Student: The target is MmcQ-like protein from Zetaproteobacteria, and the binder is a nanobody. Both are numbered sequentially along the chain shown.
Target sequence: MNFQPNPTIEALVLAKKGAEKSYPFGPDAAVYKVKGKMFALMGSIGINLKCDPDEAIIYRSMFEGVTPAYHMNKEHWNSVTLNCDVPEDLIEKMINDSYQLVVAKLPKKDREHL
Starting nanobody: EVQLQESGGGLVQAGGSLRLSCAASGSLSRFSIIGWYRQAPGKQREVVAVIIGESIIGYVDSVKGRFTISRDNAKNTVYLQMNSLKPEDTAVYYCNVRYSDEPGKKEWGKGTLVTVSS

A model of the two together, with the target as the first chain:
């Protein structure tokens, strides 16, 4: 059981300003936070990302690799299966959007110190 | 606030074709997702086809191979070419855009009616 985050996708996640990686649930899932708030969770098969609910419906309608996130608010979180039918540039967009949604809800002082 | 105007709807026989246009009042480069939706009588509005970013295109299964979404950036216009039309395609078709700089921010067109007769 030697989970390692997908290195290409992880590079996209860690490029977000203030991104910090940790393993609060054990070694099999990496959690990425900005100012203490999770914006991505990567496991062995995919990455969970926050999403606008209407956009989530679009992606789930178009891609088999996008499904409601298990163990999270299904209206606001997607599970994106890696090495499936979701193009990498869409995964990058979904990472950027998840980050922006989380940052938008931060207190103003935390946004300013990014 | 961008305004969207659909055109090209009408009555067509099954097996026929229509091309829908959606003219935007501003540059399409402002949008991260551009799409066509439809609402059939008595049903919820559903996504049909999208362009995500510059080149990622998605279709729902019921229209794959029959419908083509495209964009003309110089004319600020999005198209839906609809071929091999079926009575089940009868609906009001709506253009929708989602802004790049704010997830969840969107604009809708007013819709154009497509009726496919058997």
């Amino acid at each position: 059981m030697n989970f390692q985050p997908n290195p290409t996708i992880e590079a996209l996640v860690l490029a977000k300003k203030g991104a910090e990686k940790s393993y609060p649930f054990g070694p099999d899932a990496a959690v990425y936070k900005v100012k203490g708030k999770m914006f991505a969770l990567m496991g062995s098969i995919g990455i969970n990302l926050k999403c606008d609910p209407d956009e989530a419906i679009i992606y789930r309608s178009m891609f088999e690799g996008v499904t409601p996130a298990y163990h999270m608010n299904k209206e606001h979180w997607n599970s994106v299966t890696l090495n499936c039918d979701v193009p990498e540039d869409l995964i990058e967009k979904m990472i950027n959007d998840s980050y922006q949604l989380v940052v938008a809800k931060l207190p103003k002082k935390d946004r300013e110190h990014l | 606030e961008v305004q969207l105007q659909e055109s090209g709807g009408g009555l067509v026989q099954a097996g026929g074709s229509l091309r829908l246009s959606c003219a935007a009042s501003g540059s399409l480069s402002r949008f991260s997702i551009i799409g066509w939706y439809r609402q059939a009588p008595g049903k919820q509005r559903e996504v049909v086809a999208v362009i995500i970013g510059e080149s990622i295109i998605g279709y729902v299964d019921s229209v794959k191979g029959r419908f083509t979404i495209s964009r003309d950036n110089a004319k600020n216009t999005v198209y839906l070419q609809m071929n091999s039309l079926k009575p089940e395609d009868t609906a009001v078709y709506y253009c929708n855009v989602r802004y790049s700089d704010e997830p969840g921010k969107k604009e809708w067109g007013k819709g154009t009616l497509v009726t496919v007769s058997s």
The structures here are computed models, and every effect on binding is a computed prediction, not a laboratory measurement.

Student: Trial 1 is G58L, in CDR2. The glycine only grazes target Met62. What does a large apolar side chain do there?

Tutor: Predicted affinity is lower, so the starting design stays the parent. Leu58 does gain contact with target Met62, on a helix, and Phe63, in the loop beside it. But the binder's Val50 and Arg98 both lose their contact with target Ile58. Leucine's bulk may be gaining contact at one edge while costing it nearer the middle.

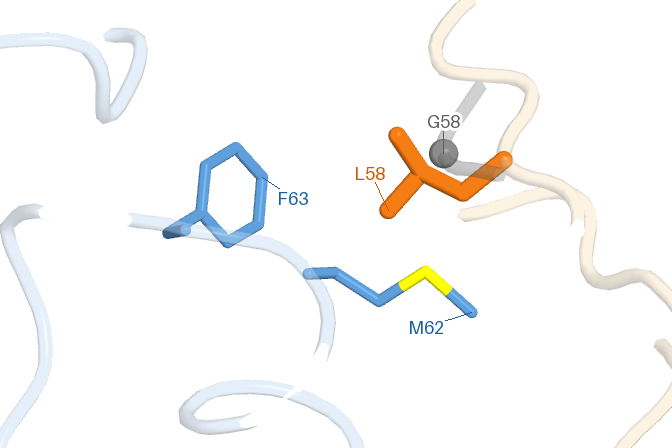
Close-up of G58L, with the old side chain in gray, the new one in orange, and target Met62 and Phe63 in blue. Each close-up shows one of several predicted models, with close polar atoms joined by dashes; the text follows the consensus of the predictions, so the two can differ.

Student: Trial 2 moves to CDR3 with G104M. What is Gly104 doing before the change?

Tutor: The mutation is predicted to be damaging, and the parent is kept. Gly104 has no side chain to offer, but its backbone hydrogen-bonds to target Glu55. With methionine that bond is gone, and the new side chain makes only slight contact with target Asp52. Arg98 also loses its contact with target Ile58. An apolar side chain beside an acidic residue probably repays little of the lost hydrogen bond.

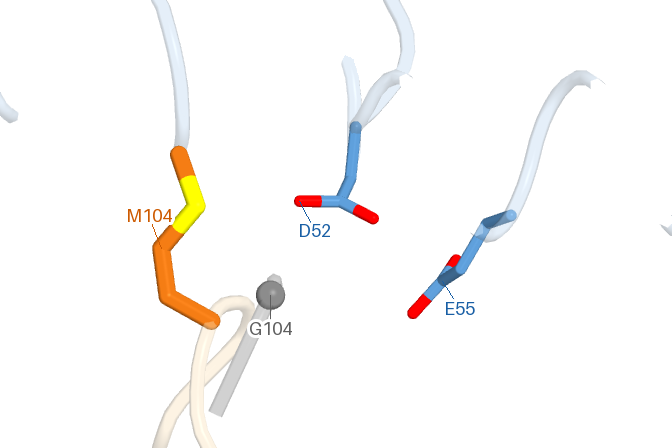
Close-up of G104M, with target Asp52 and Glu55.

Student: Trial 3 returns to position 58 with G58V. Valine is smaller than leucine but still branched. Does that matter?

Tutor: Predicted binding is again weaker than the parent's, and the mutation is dropped. Val58 reaches target Met62 and Phe63, just as leucine does. Val50 again loses target Ile58, and this time Arg98 loses its salt bridge with target Asp54. The likely reading is that valine is also too bulky here.

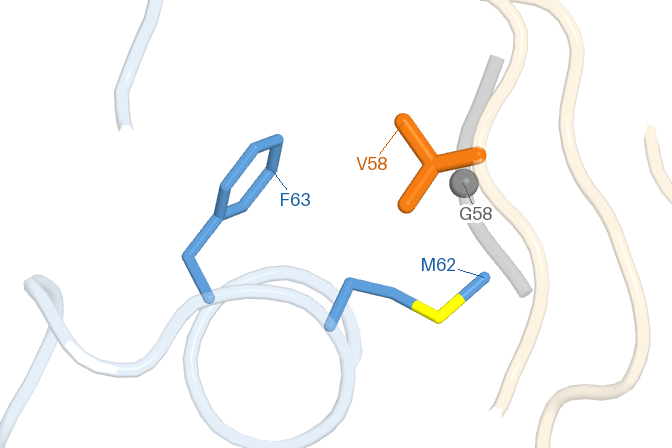
Close-up of G58V, with target Met62 and Phe63.

Student: Trial 4 joins two mutations, I34L + G58A. Ile34 is in CDR1 and has no steady contact with the target. What happens with both?

Tutor: Predicted affinity is higher, and the pair becomes the new parent. Ala58 touches target Met62 and Phe63, where glycine only grazed Met62, and no other contact is recorded as lost. Leu34, like Ile34, has no steady contact. A small apolar side chain plausibly suits this spot, but the two mutations came together, so the gain can't be assigned to either one.

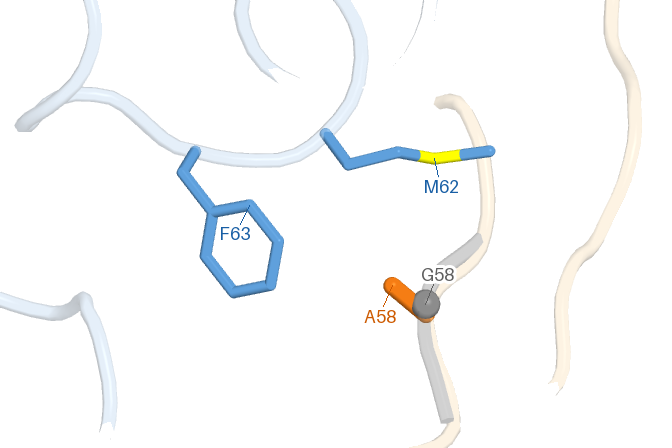
Close-up of G58A, with target Met62 and Phe63.

Student: Trial 5 is I52W, in CDR2. Ile52 sits against target Tyr59, Phe63, Leu90 and Lys93. Would a big aromatic ring do more?

Tutor: It is predicted to be strongly damaging, so the parent stands. The surprise is that Trp52 touches more of the target: it keeps all four contacts, adds Ile58 and Met62, and hydrogen-bonds to Tyr59. Its neighbours pay, though. Ile33 loses target Tyr59, Val50 loses Ile58, and Pro103 loses Asp97. Tryptophan's size probably disturbs the fit around it.

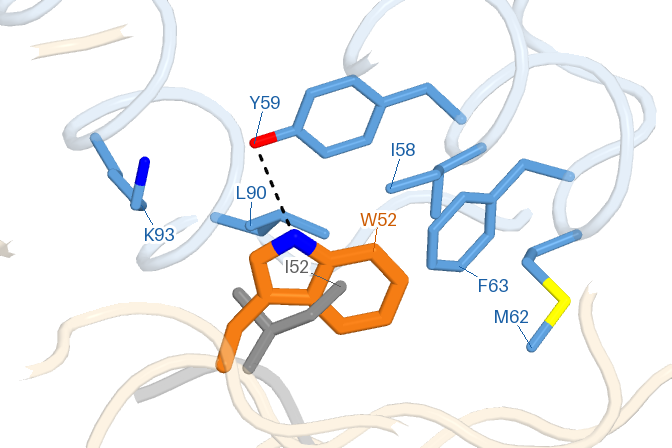
Close-up of I52W in trial 5, with target Ile58, Tyr59, Met62, Phe63, Leu90 and Lys93.

Student: Trial 6 is R98F, in CDR3. In the parent, Arg98 has a salt bridge with target Asp52 and also touches Glu55 and Ile58. What follows from giving up that charge?

Tutor: Predicted binding is stronger, and Phe98 is carried forward. The salt bridge is lost, but the ring lies against target Asp54, Glu55 and Ile58. Nearby, Ile33 gains contact with Ile58, and Lys106 with Asp54. An apolar aromatic side chain may use Ile58 better than arginine does, even with acidic residues around it.

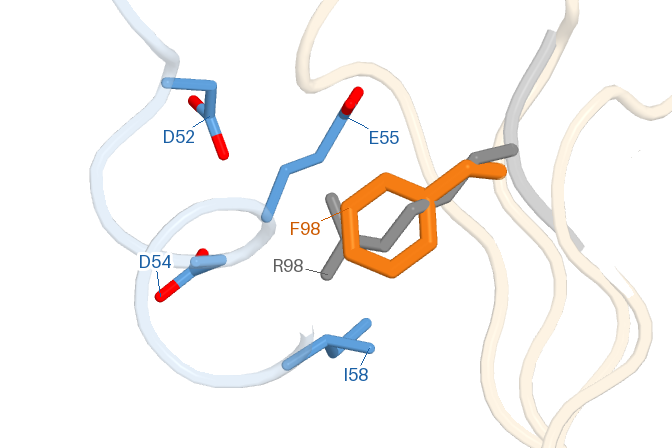
Close-up of R98F, with target Asp52, Asp54, Glu55 and Ile58.

Student: Trial 7 is I33W, in CDR1. Ile33 touches target Glu55, Ile58 and Tyr59. Is there room for tryptophan?

Tutor: Predicted affinity is much lower, and isoleucine stays. The model does not settle on a reliable placement for this complex, so there are no new contacts to interpret. Tryptophan is far larger than isoleucine, and crowding is a reasonable suspicion, but the contacts can't confirm it.

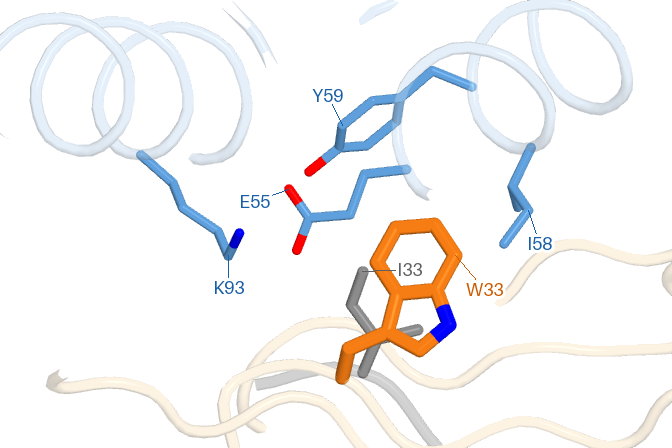
Close-up of I33W, with target Glu55, Ile58, Tyr59 and Lys93.

Student: Trial 8 is G104E, at the glycine whose backbone hydrogen-bonds to target Glu55. What does a negative charge do there?

Tutor: It is predicted to be highly damaging, and the parent is unchanged. The hydrogen bond disappears, and Glu104 ends up close to target Asp52, which carries the same charge. Lys106 gains a salt bridge with Asp52, but Pro103 loses target Asp97 and Gln100. Repulsion between like charges is a likely part of the cost.

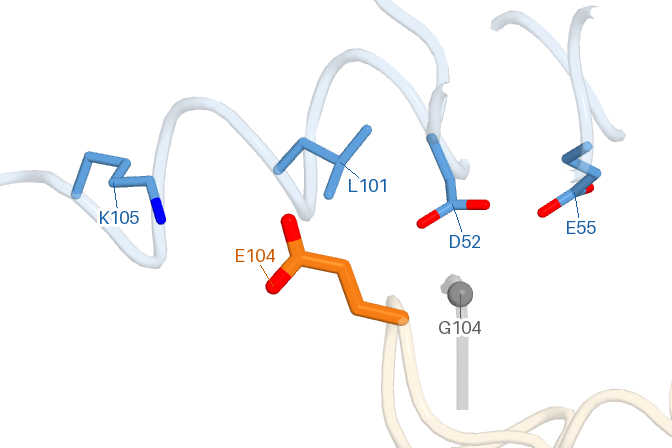
Close-up of G104E, with target Asp52, Glu55, Leu101 and Lys105.

Student: Trial 9 is A58G + Y59T, both in CDR2. In the parent, Ala58 touches target Met62, and the binder's own Tyr59 only grazes it. What do the two changes do?

Tutor: Predicted binding is weaker, so both are rejected. Gly58 falls back to grazing target Met62, and Thr59 does no more than the tyrosine did. Losing alanine's small apolar contact may contribute, but the pair doesn't show how much each mutation matters.

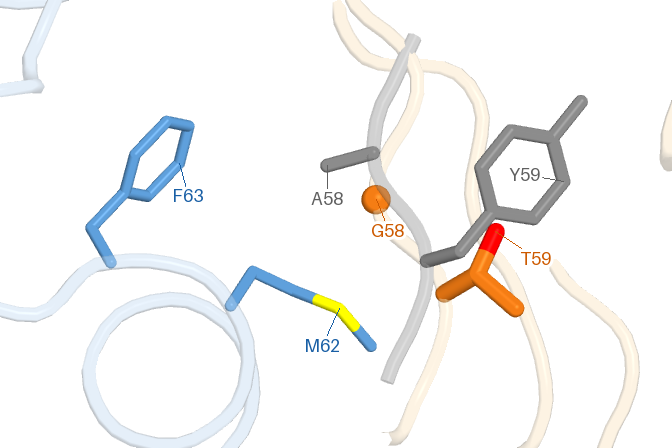
Close-up of A58G + Y59T, with target Met62 and Phe63.

Student: Trial 10 tries I52W again, now with Phe98 in the parent. Does the new neighbour change the answer?

Tutor: No, the mutation is still predicted to be very damaging, and Ile52 remains. Trp52 again adds target Ile58 and Met62 and a hydrogen bond to Tyr59. Ile33 again loses Tyr59, while Pro103 loses both Asp97 and Gln100. As before, the likely problem is bulk that displaces other good contacts.

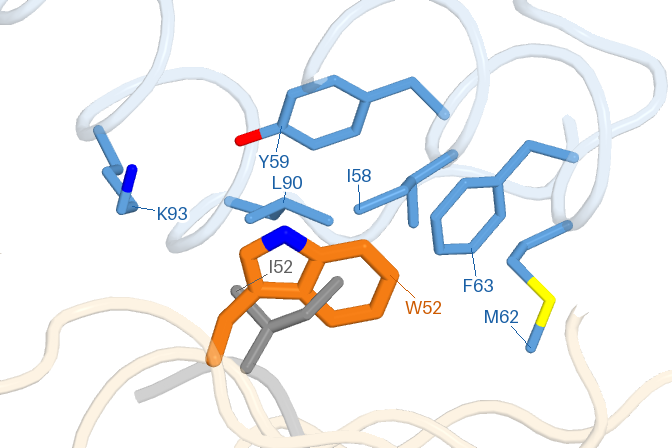
Close-up of I52W in trial 10, with target Ile58, Tyr59, Met62, Phe63, Leu90 and Lys93.

Student: Trial 11 pairs the same tryptophan with a CDR3 change: I52W + P103S. Pro103 touches target Asp97, Gln100 and Leu101. Does a smaller residue there help?

Tutor: Predicted affinity is lower than the parent's, though the drop is less severe than for I52W alone. The parent is retained. Ser103 keeps only target Leu101, Ile33 loses Tyr59, and Gly104 loses its backbone hydrogen bond to Glu55. Serine may relieve some of the crowding, but the contacts don't show how, and P103S was not tried by itself.

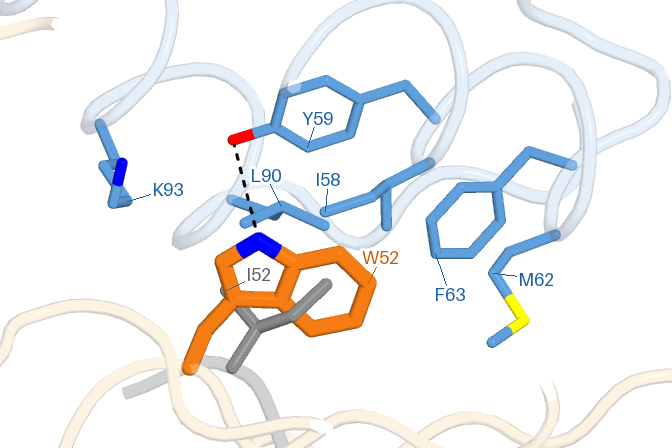
Close-up of I52W in trial 11, with target Ile58, Tyr59, Met62, Phe63, Leu90 and Lys93.

Student: Trial 12 is I52F + E102K. Phenylalanine is a smaller ring than tryptophan, and Glu102 in CDR3 only grazes target Gln100. How does this pair do?

Tutor: The combination is predicted to be damaging, and neither mutation is kept. Phe52 gains target Ile58 but loses Lys93, and Ile33 again loses Tyr59. Lys102 has no steady contact. An aromatic ring at 52 seems to crowd Ile33's place, though the share owed to E102K is unknown.

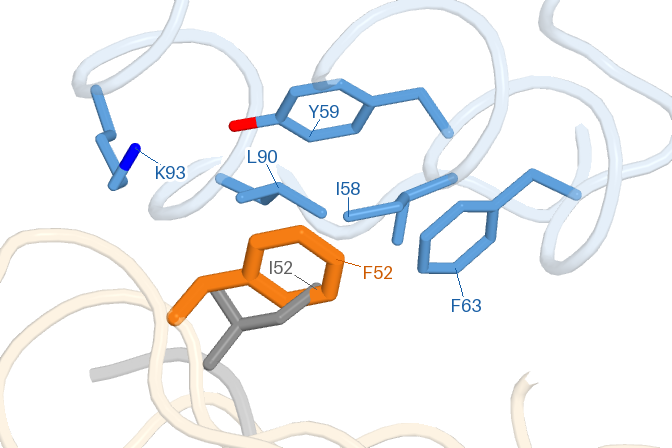
Close-up of I52F, with target Ile58, Tyr59, Phe63, Leu90 and Lys93.

Student: Trial 13 is G53L, in CDR2. Gly53 has no steady contact with the target. What does leucine find there?

Tutor: The mutation is predicted to be advantageous, and Leu53 joins the parent. It touches target Asp89 and Lys93, at the cost of Ile56's contact with Asp89. Although both target residues are charged, lysine has a long apolar stretch, which leucine can plausibly cover.

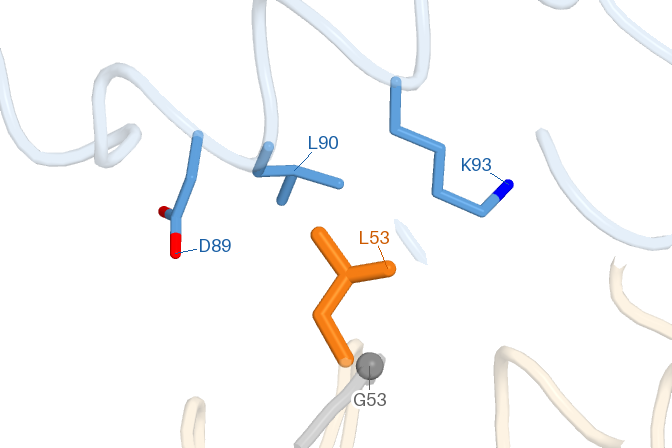
Close-up of G53L, with target Asp89, Leu90 and Lys93.

Student: Trial 14 is D101V + K106L, both in CDR3. Asp101's backbone hydrogen-bonds to target Gln100, and Lys106 has a salt bridge with target Asp54. What if both become apolar?

Tutor: Predicted binding is much weaker, and the parent holds. Val101 has no steady contact, and the backbone hydrogen bond is gone. Leu106 still touches Asp54 but cannot form a salt bridge. Tyr37 also loses target Ile58. Losing polar partners is a likely cause, but the trial can't say which loss weighs more.

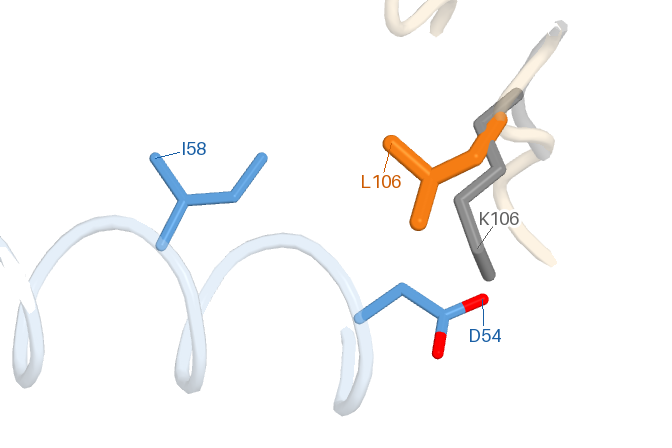
Close-up of K106L, with the old binder laid onto the new pose and target Asp54 and Ile58 shown.

Student: Trial 15 is L53D + F98K, which puts a charge at each position. Lysine at 98 would face acidic residues. Does that pay?

Tutor: The pair is predicted to be severely damaging, and both are discarded. Asp53 keeps target Lys93 but loses Asp89, a residue of its own charge. Lys98 keeps Glu55 and Ile58 and loses Asp54, with no salt bridge recorded. Charges seem to replace apolar contact poorly here, though the two effects can't be separated.

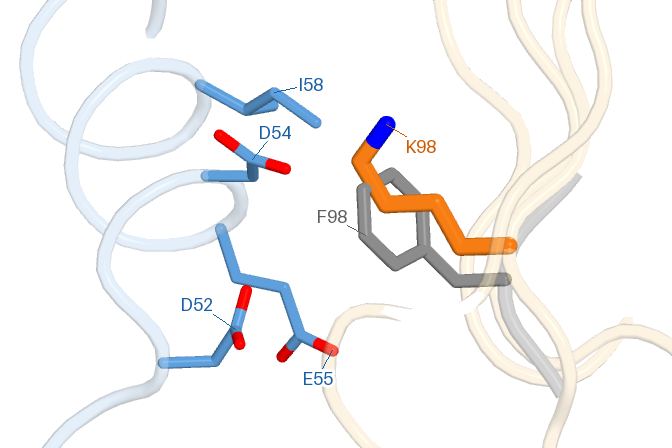
Close-up of F98K, with target Asp52, Asp54, Glu55 and Ile58.

Student: Trial 16 is I33S. It goes the opposite way from tryptophan: small and polar. Is that tolerated?

Tutor: No, predicted affinity is lower, and Ile33 stays in the parent. Ser33 has no steady contact, so target Glu55, Ile58 and Tyr59 all lose their partner here. Ile56 also loses Leu90. Serine is probably too small and too polar to replace isoleucine against Ile58 and Tyr59.

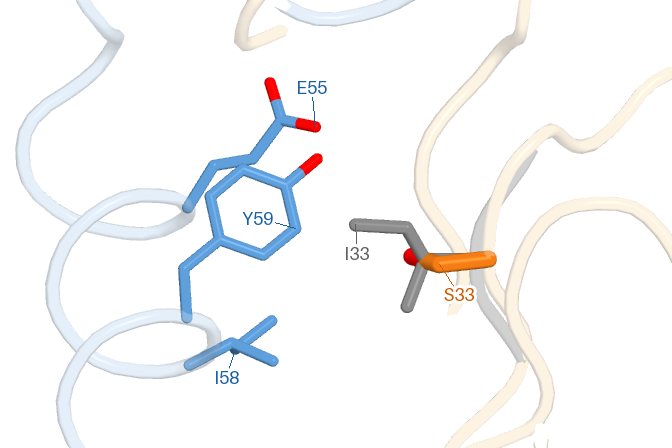
Close-up of I33S, with target Glu55, Ile58 and Tyr59.

Student: Trial 17 is G104P. Proline is compact and uncharged. Can it stand in for the glycine?

Tutor: It is predicted to be extremely damaging, and the parent is unchanged. Pro104 touches target Asp52, but the backbone hydrogen bond to Glu55 is lost. So is Asp101's bond to Gln100, and Pro103 loses Asp97 and Gln100. Proline's rigid ring probably disrupts the backbone of this loop.

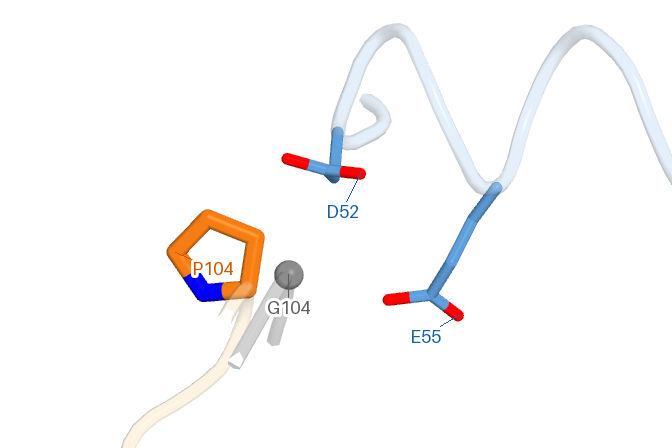
Close-up of G104P, with target Asp52 and Glu55.

Student: Which design is the best overall, then?

Tutor: The parent set in trial 13, carrying I34L, G58A, R98F and G53L. Its predicted affinity is far higher than the starting design's.
Final nanobody: EVQLQESGGGLVQAGGSLRLSCAASGSLSRFSILGWYRQAPGKQREVVAVIILESIIAYVDSVKGRFTISRDNAKNTVYLQMNSLKPEDTAVYYCNVFYSDEPGKKEWGKGTLVTVSS

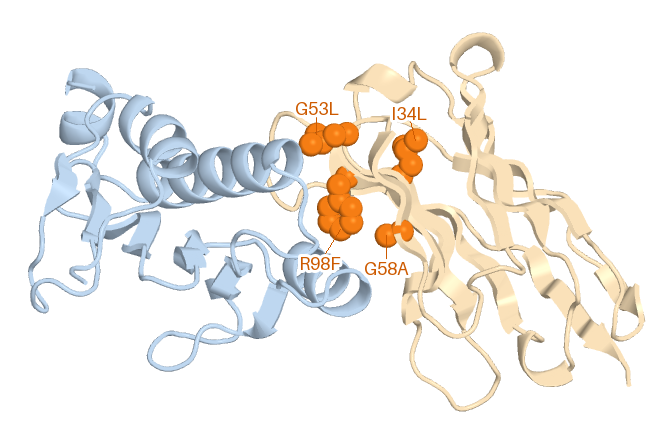
The whole final complex, with the target in pale blue, the binder in pale orange, and the side chains that differ from the start as orange spheres.

Student: What do the predictions say this target wants from a binder?

Tutor: They favor an apolar centre with a few precise polar contacts at its edge. In the centre, binder position 33 wants a medium-sized apolar side chain against target Ile58 and Tyr59: serine and tryptophan both do worse. Position 52 favors isoleucine, since the aromatic rings tried there gain contacts but cost neighbouring ones. Position 98 favors phenylalanine over arginine, and lysine fares badly in a pair.

In the rest of CDR2, position 53 gains from leucine over target Lys93. Position 58 seems to want something small like alanine, because valine and leucine do worse, though alanine was only tested in pairs.

In CDR3, keep Gly104. Methionine, glutamate and proline all lose its backbone hydrogen bond to target Glu55. Keeping Asp101 and Lys106 also looks wise, though they were only changed together. Above all, avoid negative charge near target Asp52, and don't judge a mutation by the number of contacts it adds: Trp52 adds several, and predicted binding still falls sharply.